# Aryl-sulfate sulfotransferase and a nanobody: substitutions tried one candidate at a time

The target is aryl-sulfate sulfotransferase from Hyphomicrobiales, in a sequence that may be only one domain of the protein. The binder is a nanobody, numbered sequentially along the chain shown.

Target sequence: MTSALKKRSAIIGGQKSSVSLEDDFWNAFVEIADARQMTLSDLLTAIDDKRRNGNLSSAVRVFVLQEVLAGRLGPKPAEPPPRRYRRVSASLDL

Starting nanobody, the first parent sequence: QVQLVETGGGLVQAGGSLRLSCAASGNISGIRGMGWFRQAPGKQRELVAAINNRGYILYADSVKGRFTISRDNTKGSVYLQMNSLKPEDTAVYYCAAGAEIEYDEYIMYWGRGTQVTVSS

Backbone model:
């Protein structure tokens, strides 16, 4: 028996629901919600609206995995070639 | 249009180590992330570890502290260092890659898998 799954409560469509996820998957999910400027409830609701089968925890796990493998999680990539620089002080004016 | 080839599987005693390698070939410029999955007989395929082009790493809890995923951006390769192996790590290990295609769509490529057997 693994103790890796932790039950967490969330509000989905105004109702309390629970999602059981491993810590790493949950932390990734929180980071995705932050990056999208969404609440956890909003993101869970969007996932719940689109799932066709399986439970919500499985749908969230698949969603997190897809985001990781699509490169949409993690710190900004190494600094791009220097084409963005502040040569102009335009921000001084009102 | 991506092919994935796993190497490094084999038989090892409990407590031993193995290093898996996965080489991607073909049109690899679109690959955003790579990972390792495993499937034991009679069980569902499960994530072992994933790493993406931003350096984000995800591990299954059962392998944390024992397995390390790494990648070589210049070669389109991903590696899995497996230490302190246990009989329950016995499975076929599959390499997977996520690639962007069109219209914000992503596809997963899979290797054929490599057998890892850990004897007690």
């Amino acid at each position: 028996m693994t103790s890796a799954l932790k039950k967490r409560s969330a509000i989905i469509g105004g109702q309390k629901s629970s999602v059981s996820l491993e810590d790493d998957f949950w932390n990734a999910f929180v980071e995705i919600a932050d990056a999208r400027q969404m609440t956890l409830s909003d993101l869970l609701t969007a996932i719940d609206d689109k799932r066709r089968n399986g439970n919500l925890s499985s749908a969230v796990r698949v969603f997190v995995l897809q985001e990781v493998l699509a490169g949409r999680l993690g710190p900004k990539p190494a600094e791009p070639p220097p084409r963005r620089y502040r040569r102009v002080s335009a921000s001084l004016d009102l | 249009q991506v092919q994935l080839v796993e190497t490094g599987g084999g038989l090892v005693q409990a407590g031993g180590s193995l290093r898996l390698s996965c080489a991607a070939s073909g049109n690899i410029s679109g690959i955003r992330g790579m990972g390792w999955f495993r499937q034991a007989p009679g069980k569902q395929r499960e994530l072992v570890a994933a790493i993406n082009n931003r350096g984000y790493i995800l591990y299954a809890d059962s392998v944390k502290g024992r397995f390390t995923i790494s990648r070589d951006n210049t070669k389109g390769s991903v590696y899995l260092q497996m230490n302190s192996l246990k009989p329950e790590d016995t499975a076929v290990y599959y390499c997977a890659a996520g690639a962007e295609i069109e219209y914000d769509e992503y596809i997963m490529y899979w290797g054929r898998g490599t057998q890892v057997t850990v004897s007690s």

Both the structures and the binding outcomes described here were computed from models of the two proteins together; nothing was measured.

## Candidate 1: Tyr59Asn/Asp104Pro

Tyr59, in the binder's CDR2, only brushed the target's Asp24. Asp104, in CDR3, had no lasting contact with the target. The substitutions put a smaller polar side chain at 59 and a rigid proline at 104.

Predicted affinity was much lower, so the parent sequence stayed as it was. The model could not place this candidate reliably, leaving no new contacts to read. The old contacts were too sparse to explain so large a drop; proline stiffening the CDR3 loop is one possibility.

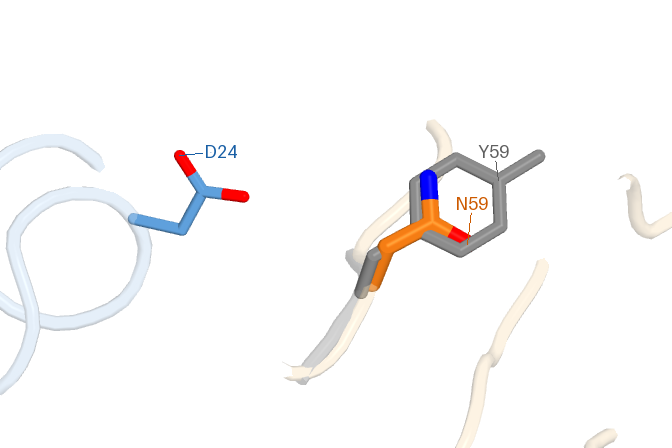
Close-up of Tyr59Asn laid onto the parent pose, with the old side chain in gray, the new one in orange and the target's Asp24 in blue. Dashes in these pictures mark polar contacts in a single prediction; the text counts only contacts that most of the models share.

## Candidate 2: Gly35Asn/Ala50Val/Tyr56Asp/Leu58Phe

Binder Gly35 (CDR1) lightly touched the target's Leu69, and Ala50 (CDR2) did the same with Val68 and Leu69. Tyr56 lay against the target's Val68, Leu73 and Gly74, while Leu58 covered Asp24 and Phe25. Both are in CDR2.

The result was a much lower predicted affinity, and the parent sequence was kept. No dependable pose emerged, and four simultaneous changes cannot be separated. Asp56 may have contributed, since it replaces a broad aromatic ring with a small charged group beside nonpolar target residues.

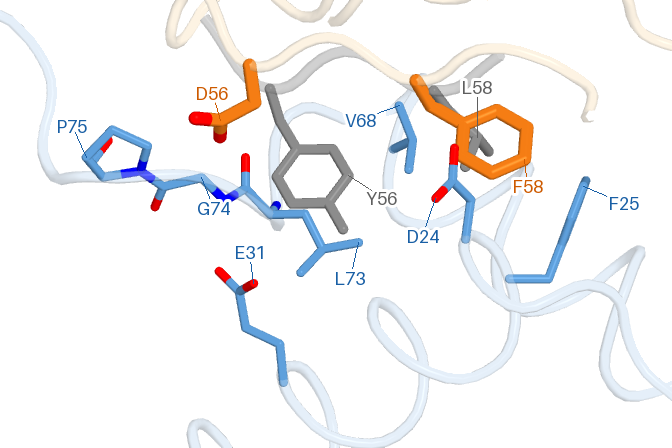
Close-up of Tyr56Asp and Leu58Phe laid onto the parent pose, with the target's Asp24, Phe25, Glu31, Val68, Leu73, Gly74 and Pro75.

## Candidate 3: Leu58Arg/Gly98Thr

Leu58 again started from its place over the target's Asp24 and Phe25. Gly98, in the binder's CDR3, made slight contact with the target's Leu69. Arginine brought length and positive charge to 58; threonine added a side chain at 98.

Predicted affinity fell by a large margin, and the parent sequence did not change. The new side chains could not be positioned with confidence. Arg58 could in principle attract Asp24, but its charge probably sits poorly against Phe25. The pair leaves the share of each substitution open.

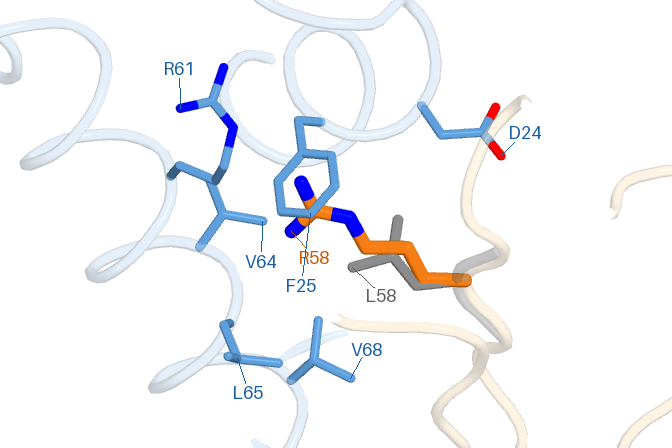
Close-up of Leu58Arg laid onto the parent pose, with the target's Asp24, Phe25, Arg61, Val64, Leu65 and Val68.

## Candidate 4: Arg32His/Arg54His/Tyr56Trp/Leu58Gly

Arg32, in the binder's CDR1, rested on the target's Ala70. Arg54, in CDR2, hydrogen-bonded to the backbone of Gly71 and ran along Arg72, Leu73, Gly74, Pro75 and Pro77. Tyr56 and Leu58 had the contacts described above.

This candidate also had a much lower predicted affinity and was not carried forward. Its interface could not be modeled reliably. Gly58 has no side chain to cover Phe25, which is a plausible part of the loss, but any of the other three changes could matter too.

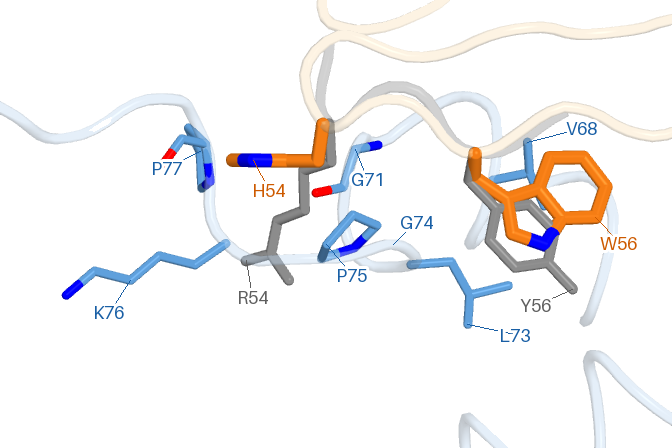
Close-up of Arg54His and Tyr56Trp laid onto the parent pose, with the target's Val68, Gly71, Leu73, Gly74, Pro75, Lys76 and Pro77.

## Candidate 5: Tyr56Arg/Gly98Asp

Tyr56 was in contact with the target's Val68, Leu73 and Gly74, and Gly98 lightly met Leu69. Here the binder received a long, positive side chain at 56 and a short, negative one at 98.

Predicted affinity was again far lower, and the parent sequence remained in place. The model offered no pose worth interpreting. One suspect is Asp98, which would set a charge beside the nonpolar Leu69, but the pair does not show which substitution did the damage.

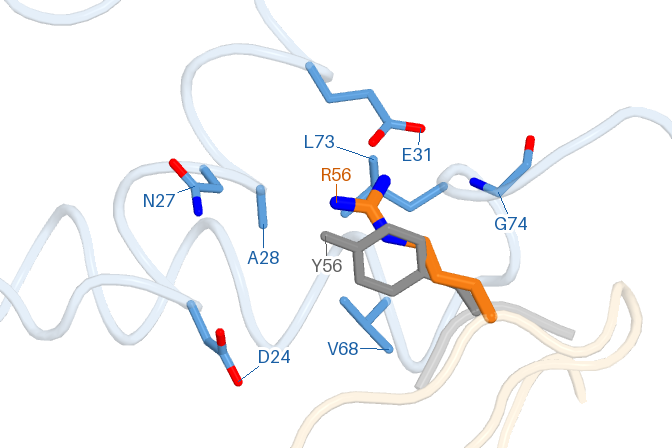
Close-up of Tyr56Arg laid onto the parent pose, with the target's Asp24, Asn27, Ala28, Glu31, Val68, Leu73 and Gly74.

## Candidate 6: Tyr56Glu/Met108Gln

This time Tyr56 gave way to a negative side chain. Met108, in the binder's CDR3, had been lying against the target's Leu69 and became a polar glutamine.

The candidate lost a great deal of predicted affinity, so the parent sequence stood. No reliable placement was available for either residue. Glu56 would probably be repelled by the target's Glu31 nearby, though the loss of Met108 may have counted as well.

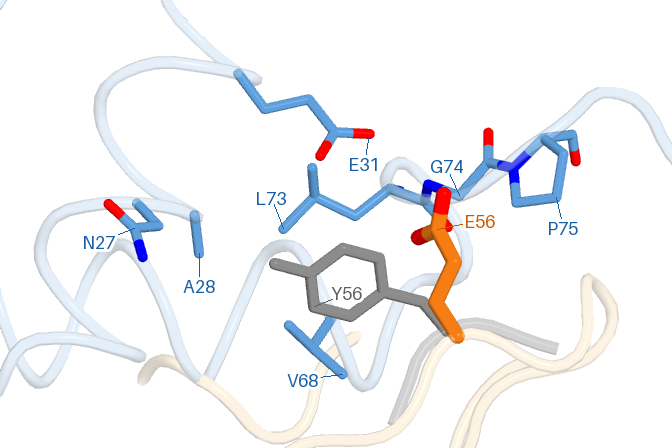
Close-up of Tyr56Glu laid onto the parent pose, with the target's Asn27, Ala28, Glu31, Val68, Leu73, Gly74 and Pro75.

## Candidate 7: Tyr106Phe

Tyr106, in the binder's CDR3, sat against the target's Ala70 and Arg72 and hydrogen-bonded to Arg72. Phenylalanine keeps the ring but drops the hydroxyl. It was the only substitution.

Predicted affinity was higher, and Phe106 was carried forward into a new parent sequence. The bond to Arg72 was gone; the ring now lay against the target's Gln66, Leu69 and Ala70, and binder Arg54 added contact with Gly71. A likely reason is that a fully nonpolar ring suits Leu69 and Ala70 better.

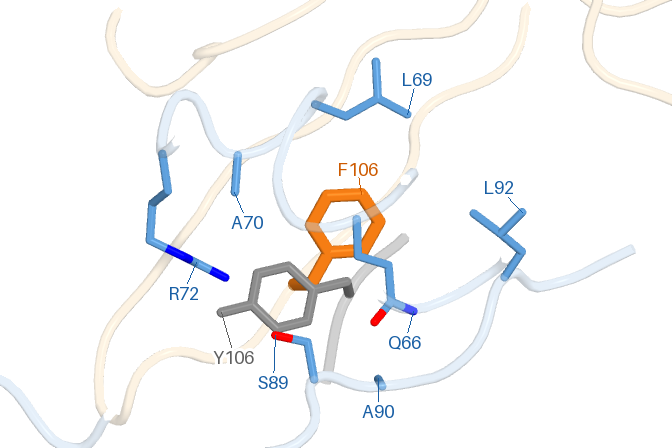
Close-up of Tyr106Phe, with the target's Gln66, Leu69, Ala70, Arg72, Ser89, Ala90 and Leu92.

## Candidate 8: Tyr56Arg/Glu102Ala/Tyr103Pro/Ile107Lys

In the new parent, Tyr56 touched the target's Ala28 as well as Val68, Leu73 and Gly74. The other three positions are in the binder's CDR3: Tyr103 skimmed the target's Arg84, while Glu102 and Ile107 had no lasting contact.

Predicted affinity was higher again, and all four substitutions joined the parent sequence. Arg56 formed a salt bridge with Glu31, hydrogen-bonded to the backbone of Gly74, and lay along Val68, Leu73, Gly74, Pro75 and Lys76. Binder Leu58 gained Val68, while Arg54 lost its hydrogen bond to Gly71 and its contacts with Gly71 and Pro75. The new CDR3 residues had no lasting target contact. Opposite charges at Arg56 and Glu31 probably helped, but the gain belongs to the set.

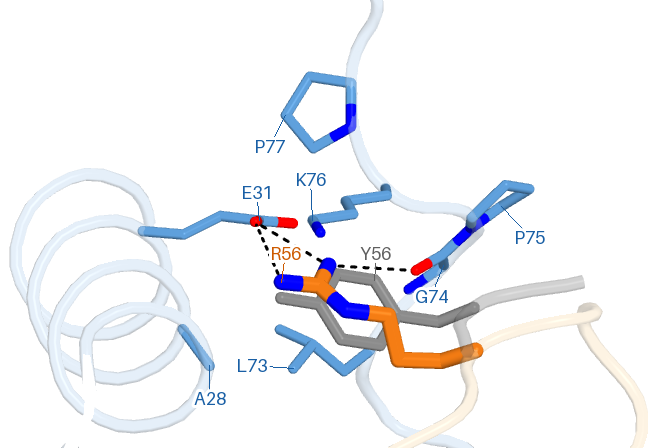
Close-up of Tyr56Arg, with the target's Ala28, Glu31, Leu73, Gly74, Pro75, Lys76 and Pro77.

## Candidate 9: Arg56Tyr/Phe106Tyr/Lys107Glu/Met108Leu

Two of these substitutions restored starting residues. Arg56 held the contacts just described, Phe106 sat on the target's Leu69 and Ala70, Lys107 had no lasting contact, and Met108 lay against Leu69.

Predicted affinity was lower, and the parent sequence was retained. Tyr56 returned to Ala28, Val68, Leu73 and Gly74 without the salt bridge, Tyr106 met Ala70 and Arg72, and Leu108 only grazed Leu69. Glu107 stayed out of contact. Binder Arg54 gained hydrogen bonds to the backbones of Gly71 and Gly74 and contact with Arg72, which did not make up the difference. Losing the charge pair with Glu31 may be one cause among several.

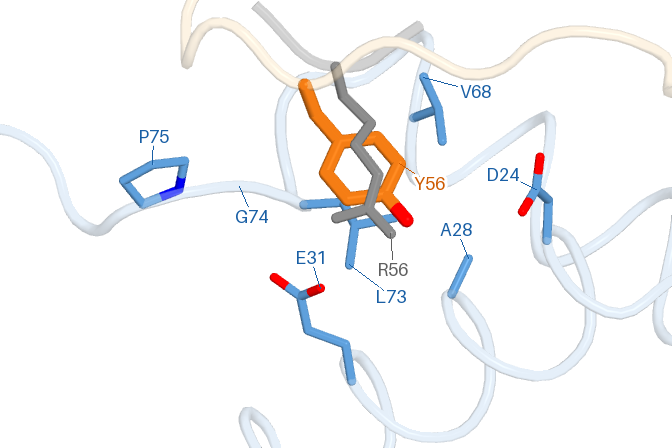
Close-up of Arg56Tyr, with the target's Asp24, Ala28, Glu31, Val68, Leu73, Gly74 and Pro75.

## Candidate 10: Leu58Lys

In the current parent, Leu58 rested on the target's Phe25 and Val68. Lysine was substituted there alone.

Predicted affinity dropped steeply, and Leu58 was kept. The model gave no trustworthy pose, but with a single substitution the loss can be assigned to this position. The likely problem is a positive charge placed against nonpolar Phe25 and Val68.

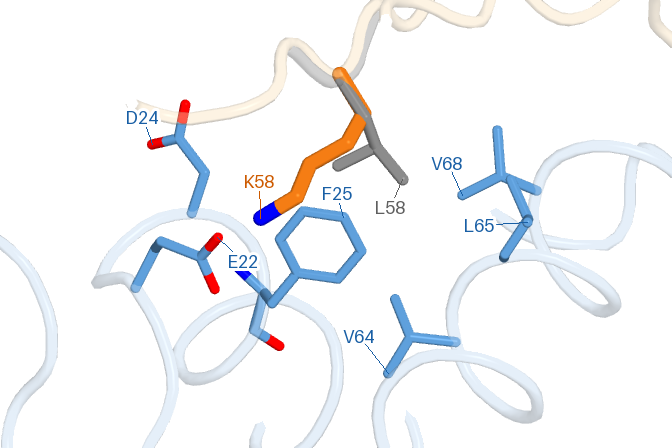
Close-up of Leu58Lys laid onto the parent pose, with the target's Glu22, Asp24, Phe25, Val64, Leu65 and Val68.

## Candidate 11: Asn52Met/Tyr59Met

Asn52, in the binder's CDR2, hydrogen-bonded to the backbones of the target's Val68 and Leu73 and lay against Val68 and Gly71. Tyr59 now lightly touched Phe25. Both became methionine.

The predicted affinity was far lower, and neither substitution was adopted. No confident interface could be drawn. Methionine cannot replace the hydrogen bonds of Asn52, which is a reasonable explanation, although Tyr59 changed at the same time.

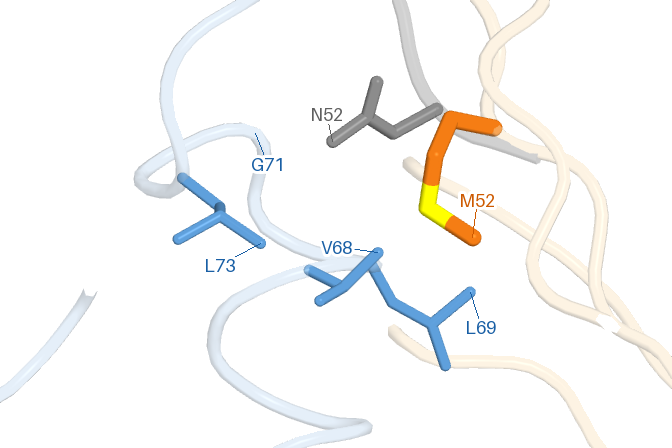
Close-up of Asn52Met, with the target's Val68, Leu69, Gly71 and Leu73.

## Candidate 12: Asn52Leu/Tyr59Thr

The same two positions changed again, from the same contacts: Asn52 bonded to the backbones of Val68 and Leu73, and Tyr59 close to Phe25. Leucine is nonpolar, and threonine is small and polar.

Another large fall in predicted affinity followed, leaving the parent sequence intact. The pose was too uncertain to show new contacts. Leu52, like Met52, lacks a polar group for those backbone bonds, though the effect of Thr59 cannot be excluded.

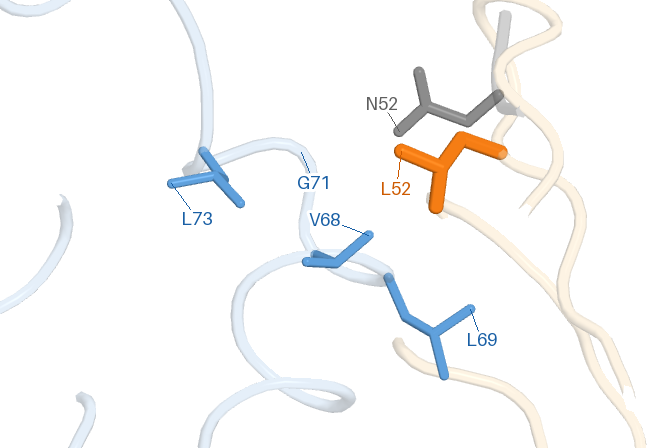
Close-up of Asn52Leu, with the target's Val68, Leu69, Gly71 and Leu73.

## Candidate 13: Arg32Pro/Leu58Ser/Tyr59Glu/Gly98Arg

Arg32 rested on the target's Ala70, Leu58 on Phe25 and Val68, while Tyr59 and Gly98 made slight contact with Phe25 and Leu69, respectively. All four binder residues changed character.

Predicted affinity was much lower, and the parent sequence went forward unchanged. The model did not settle on a credible arrangement. Small, polar Ser58 would be expected to cover Phe25 and Val68 poorly, but this combination cannot rank the four changes.

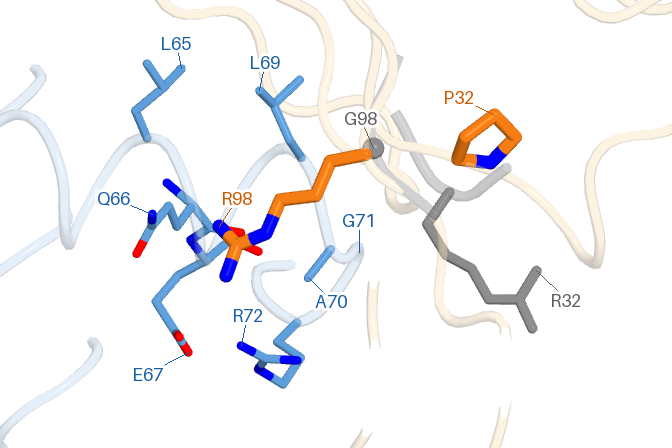
Close-up of Gly98Arg and Arg32Pro laid onto the parent pose, with the target's Leu65, Gln66, Glu67, Leu69, Ala70, Gly71 and Arg72.

## Candidate 14: Leu58Met

Leu58 was replaced alone once more, now by another nonpolar residue of similar size. Its existing partners were the target's Phe25 and Val68.

Predicted affinity was essentially unchanged, and the parent sequence kept leucine. Met58 reached Asp24, Phe25, Val64 and Val68, and binder Phe37 gained contact with Leu69. The longer contact list brought no predicted benefit. Similar nonpolar character probably explains why methionine was tolerated.

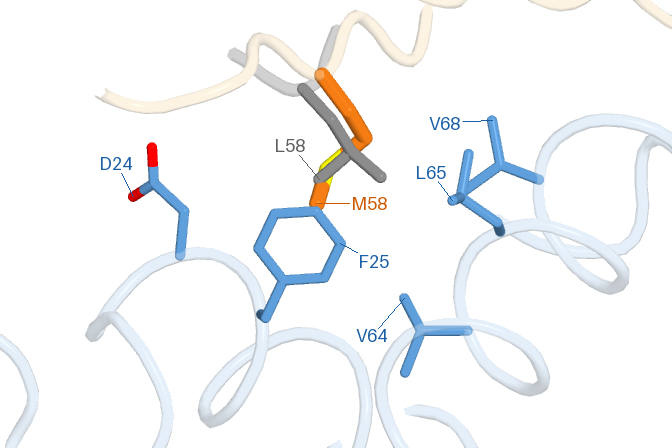
Close-up of Leu58Met, with the target's Asp24, Phe25, Val64, Leu65 and Val68.

## Candidate 15: Arg54Gln/Leu58Val

Arg54 was by now lying along the target's Leu73 and Gly74, and Leu58 along Phe25 and Val68. Both replacements are shorter.

Predicted affinity was lower, though not drastically, and the parent sequence was retained. Gln54 hydrogen-bonded to the backbone of Gly71 and touched Gly74, while Val58 only skimmed Phe25 and Val68. Binder Arg56 lost Val68, and Phe106 lost Leu69. Reduced nonpolar coverage is the likely cause, with the two substitutions inseparable.

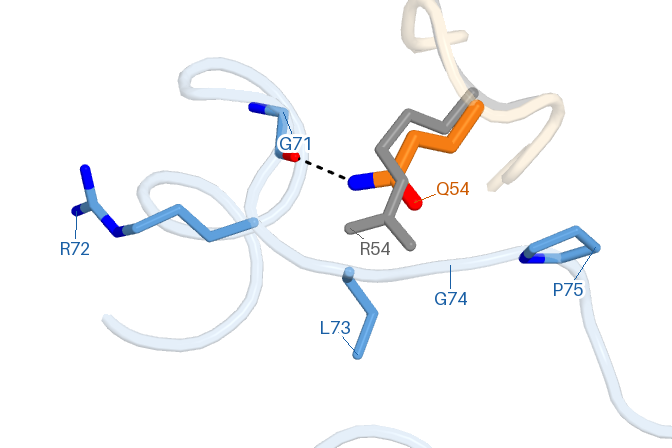
Close-up of Arg54Gln, with the target's Gly71, Arg72, Leu73, Gly74 and Pro75.

## Candidate 16: Asn52Asp/Arg54Ser

Asn52 still held its hydrogen bonds to the backbones of the target's Val68 and Leu73, and Arg54 its contacts with Leu73 and Gly74. Aspartate is close to asparagine in size but negatively charged; serine is far shorter than arginine.

Predicted affinity collapsed relative to the parent sequence, which was kept. No reliable new contacts were available. Ser54 is probably too short to cover Leu73 and Gly74 as arginine did, but Asp52 may be equally responsible.

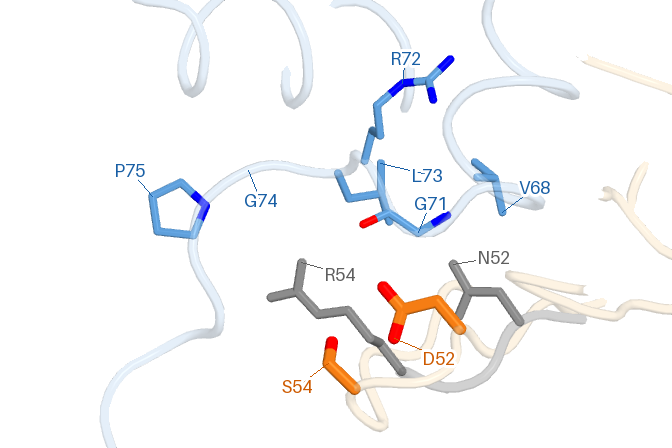
Close-up of Asn52Asp and Arg54Ser, with the target's Val68, Gly71, Arg72, Leu73, Gly74 and Pro75.

## Candidate 17: Ala50Arg/Gly98Ile

Ala50 made light contact with the target's Leu65 and Leu69, and Gly98 with Leu69. Both small binder residues were exchanged for larger ones.

Predicted affinity was much lower, and the parent sequence did not change. The modeled placement was not dependable. A large, charged Arg50 next to two leucines is a likely source of trouble, but Ile98 was not tested separately.

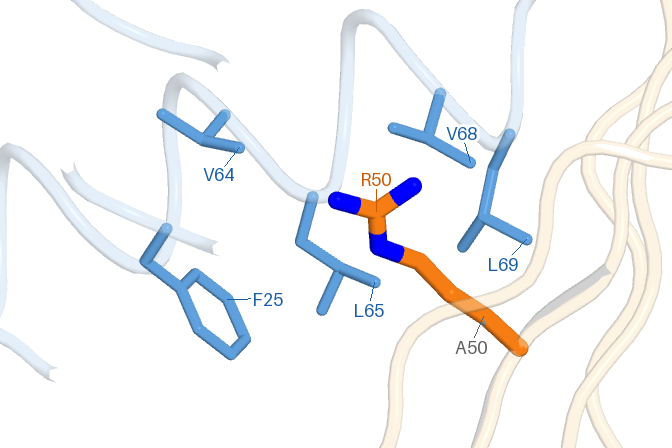
Close-up of Ala50Arg laid onto the parent pose, with the target's Phe25, Val64, Leu65, Val68 and Leu69.

## Candidate 18: Leu58Arg

Arginine returned to position 58, this time without a partner. Leu58 was again in contact with the target's Phe25 and Val68.

Predicted affinity was far lower, so leucine remained in the parent sequence. There was no reliable pose, but the single substitution shows that Arg58 is enough to cause a large predicted loss in this parent. As with lysine, the charge is probably ill-suited to the nonpolar surroundings.

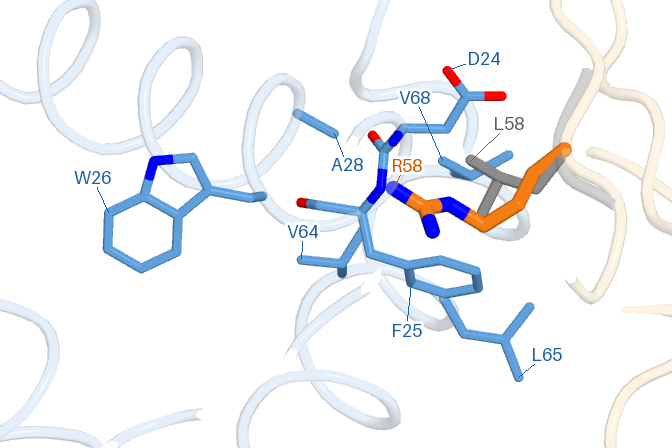
Close-up of Leu58Arg laid onto the parent pose, with the target's Asp24, Phe25, Trp26, Ala28, Val64, Leu65 and Val68.

## Candidate 19: Asn53Val/Gly98Asn

Asn53, in the binder's CDR2, just touched the target's Gly71, and Gly98 had its usual slight contact with Leu69. Valine made 53 nonpolar; asparagine gave 98 a polar side chain.

Predicted affinity was higher, and both substitutions entered the parent sequence. Asn98 hydrogen-bonded to the backbone of Leu69 and lay against that residue, while Val53 still only touched Gly71. Binder Leu58 gained Leu65, and Asp104 formed a salt bridge with Arg72. In exchange, Leu47 lost Phe25, and Phe106 and Met108 lost Leu69. The new hydrogen bond is a plausible reason, but Val53 was not tested apart from it.

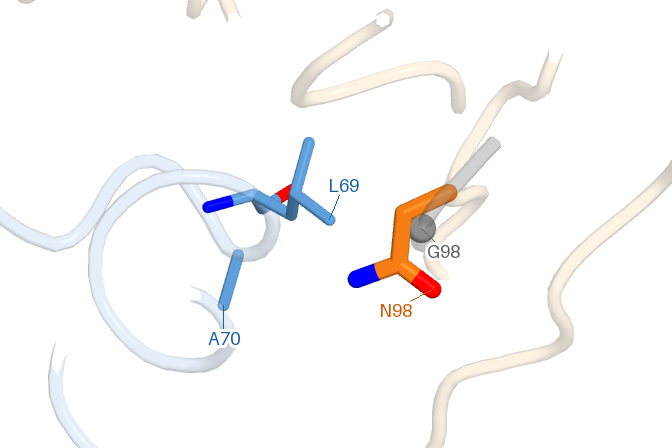
Close-up of Gly98Asn, with the target's Leu69 and Ala70.

## The best design

The last parent sequence is the best of the series, with a predicted affinity much higher than that of the starting nanobody. Its modeled interface carries moderate confidence. It combines Asn53Val, Tyr56Arg, Gly98Asn, Glu102Ala, Tyr103Pro, Tyr106Phe and Ile107Lys.

Final nanobody: QVQLVETGGGLVQAGGSLRLSCAASGNISGIRGMGWFRQAPGKQRELVAAINVRGRILYADSVKGRFTISRDNTKGSVYLQMNSLKPEDTAVYYCAANAEIAPDEFKMYWGRGTQVTVSS

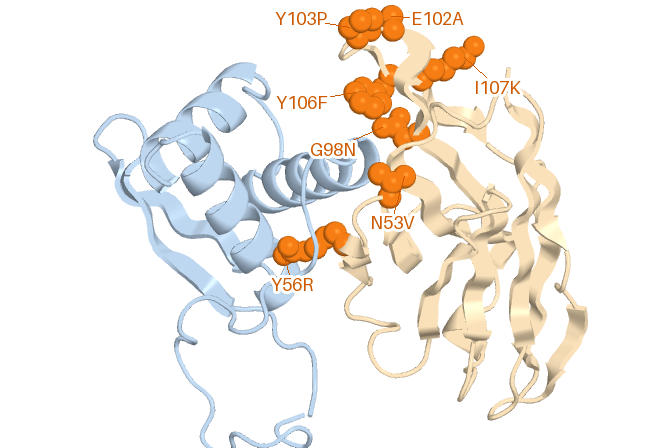
The whole final complex, with the target in pale blue, the binder in pale orange, and the side chains that differ from the start as orange spheres.

## What this target wants from a binder

The predictions favor a nonpolar side chain of leucine's size at binder position 58, facing the target's Phe25, Leu65 and Val68. Methionine was equivalent; lysine and arginine each failed alone. Glycine, serine, valine and phenylalanine appeared only in weaker combinations, so their own effects are unsettled.

Position 52 favors asparagine, whose side chain bonds to the backbones of Val68 and Leu73. Methionine, leucine and aspartate all accompanied large losses, always with a second change. At 54, a long side chain such as arginine looks useful along Leu73 and Gly74; histidine, glutamine and serine came only in losing combinations.

Position 56 can use arginine to pair with the target's Glu31, although arginine also appeared in a failed pair with Asp98. Acidic residues there look unwise. At 106, phenylalanine is the clearest gain, because it was tested alone.

Position 98, beside Leu69, accepted glycine and did well with asparagine, while threonine, aspartate, arginine and isoleucine were all in failed combinations. Keeping Arg32, Ala50 and Tyr59 is the cautious choice, since every candidate that altered them lost predicted affinity, though never through a single substitution. Overall, the models favor nonpolar cover over the target's helices, polar side chains where backbone can be bonded, and positive charge only where an acidic partner is within reach.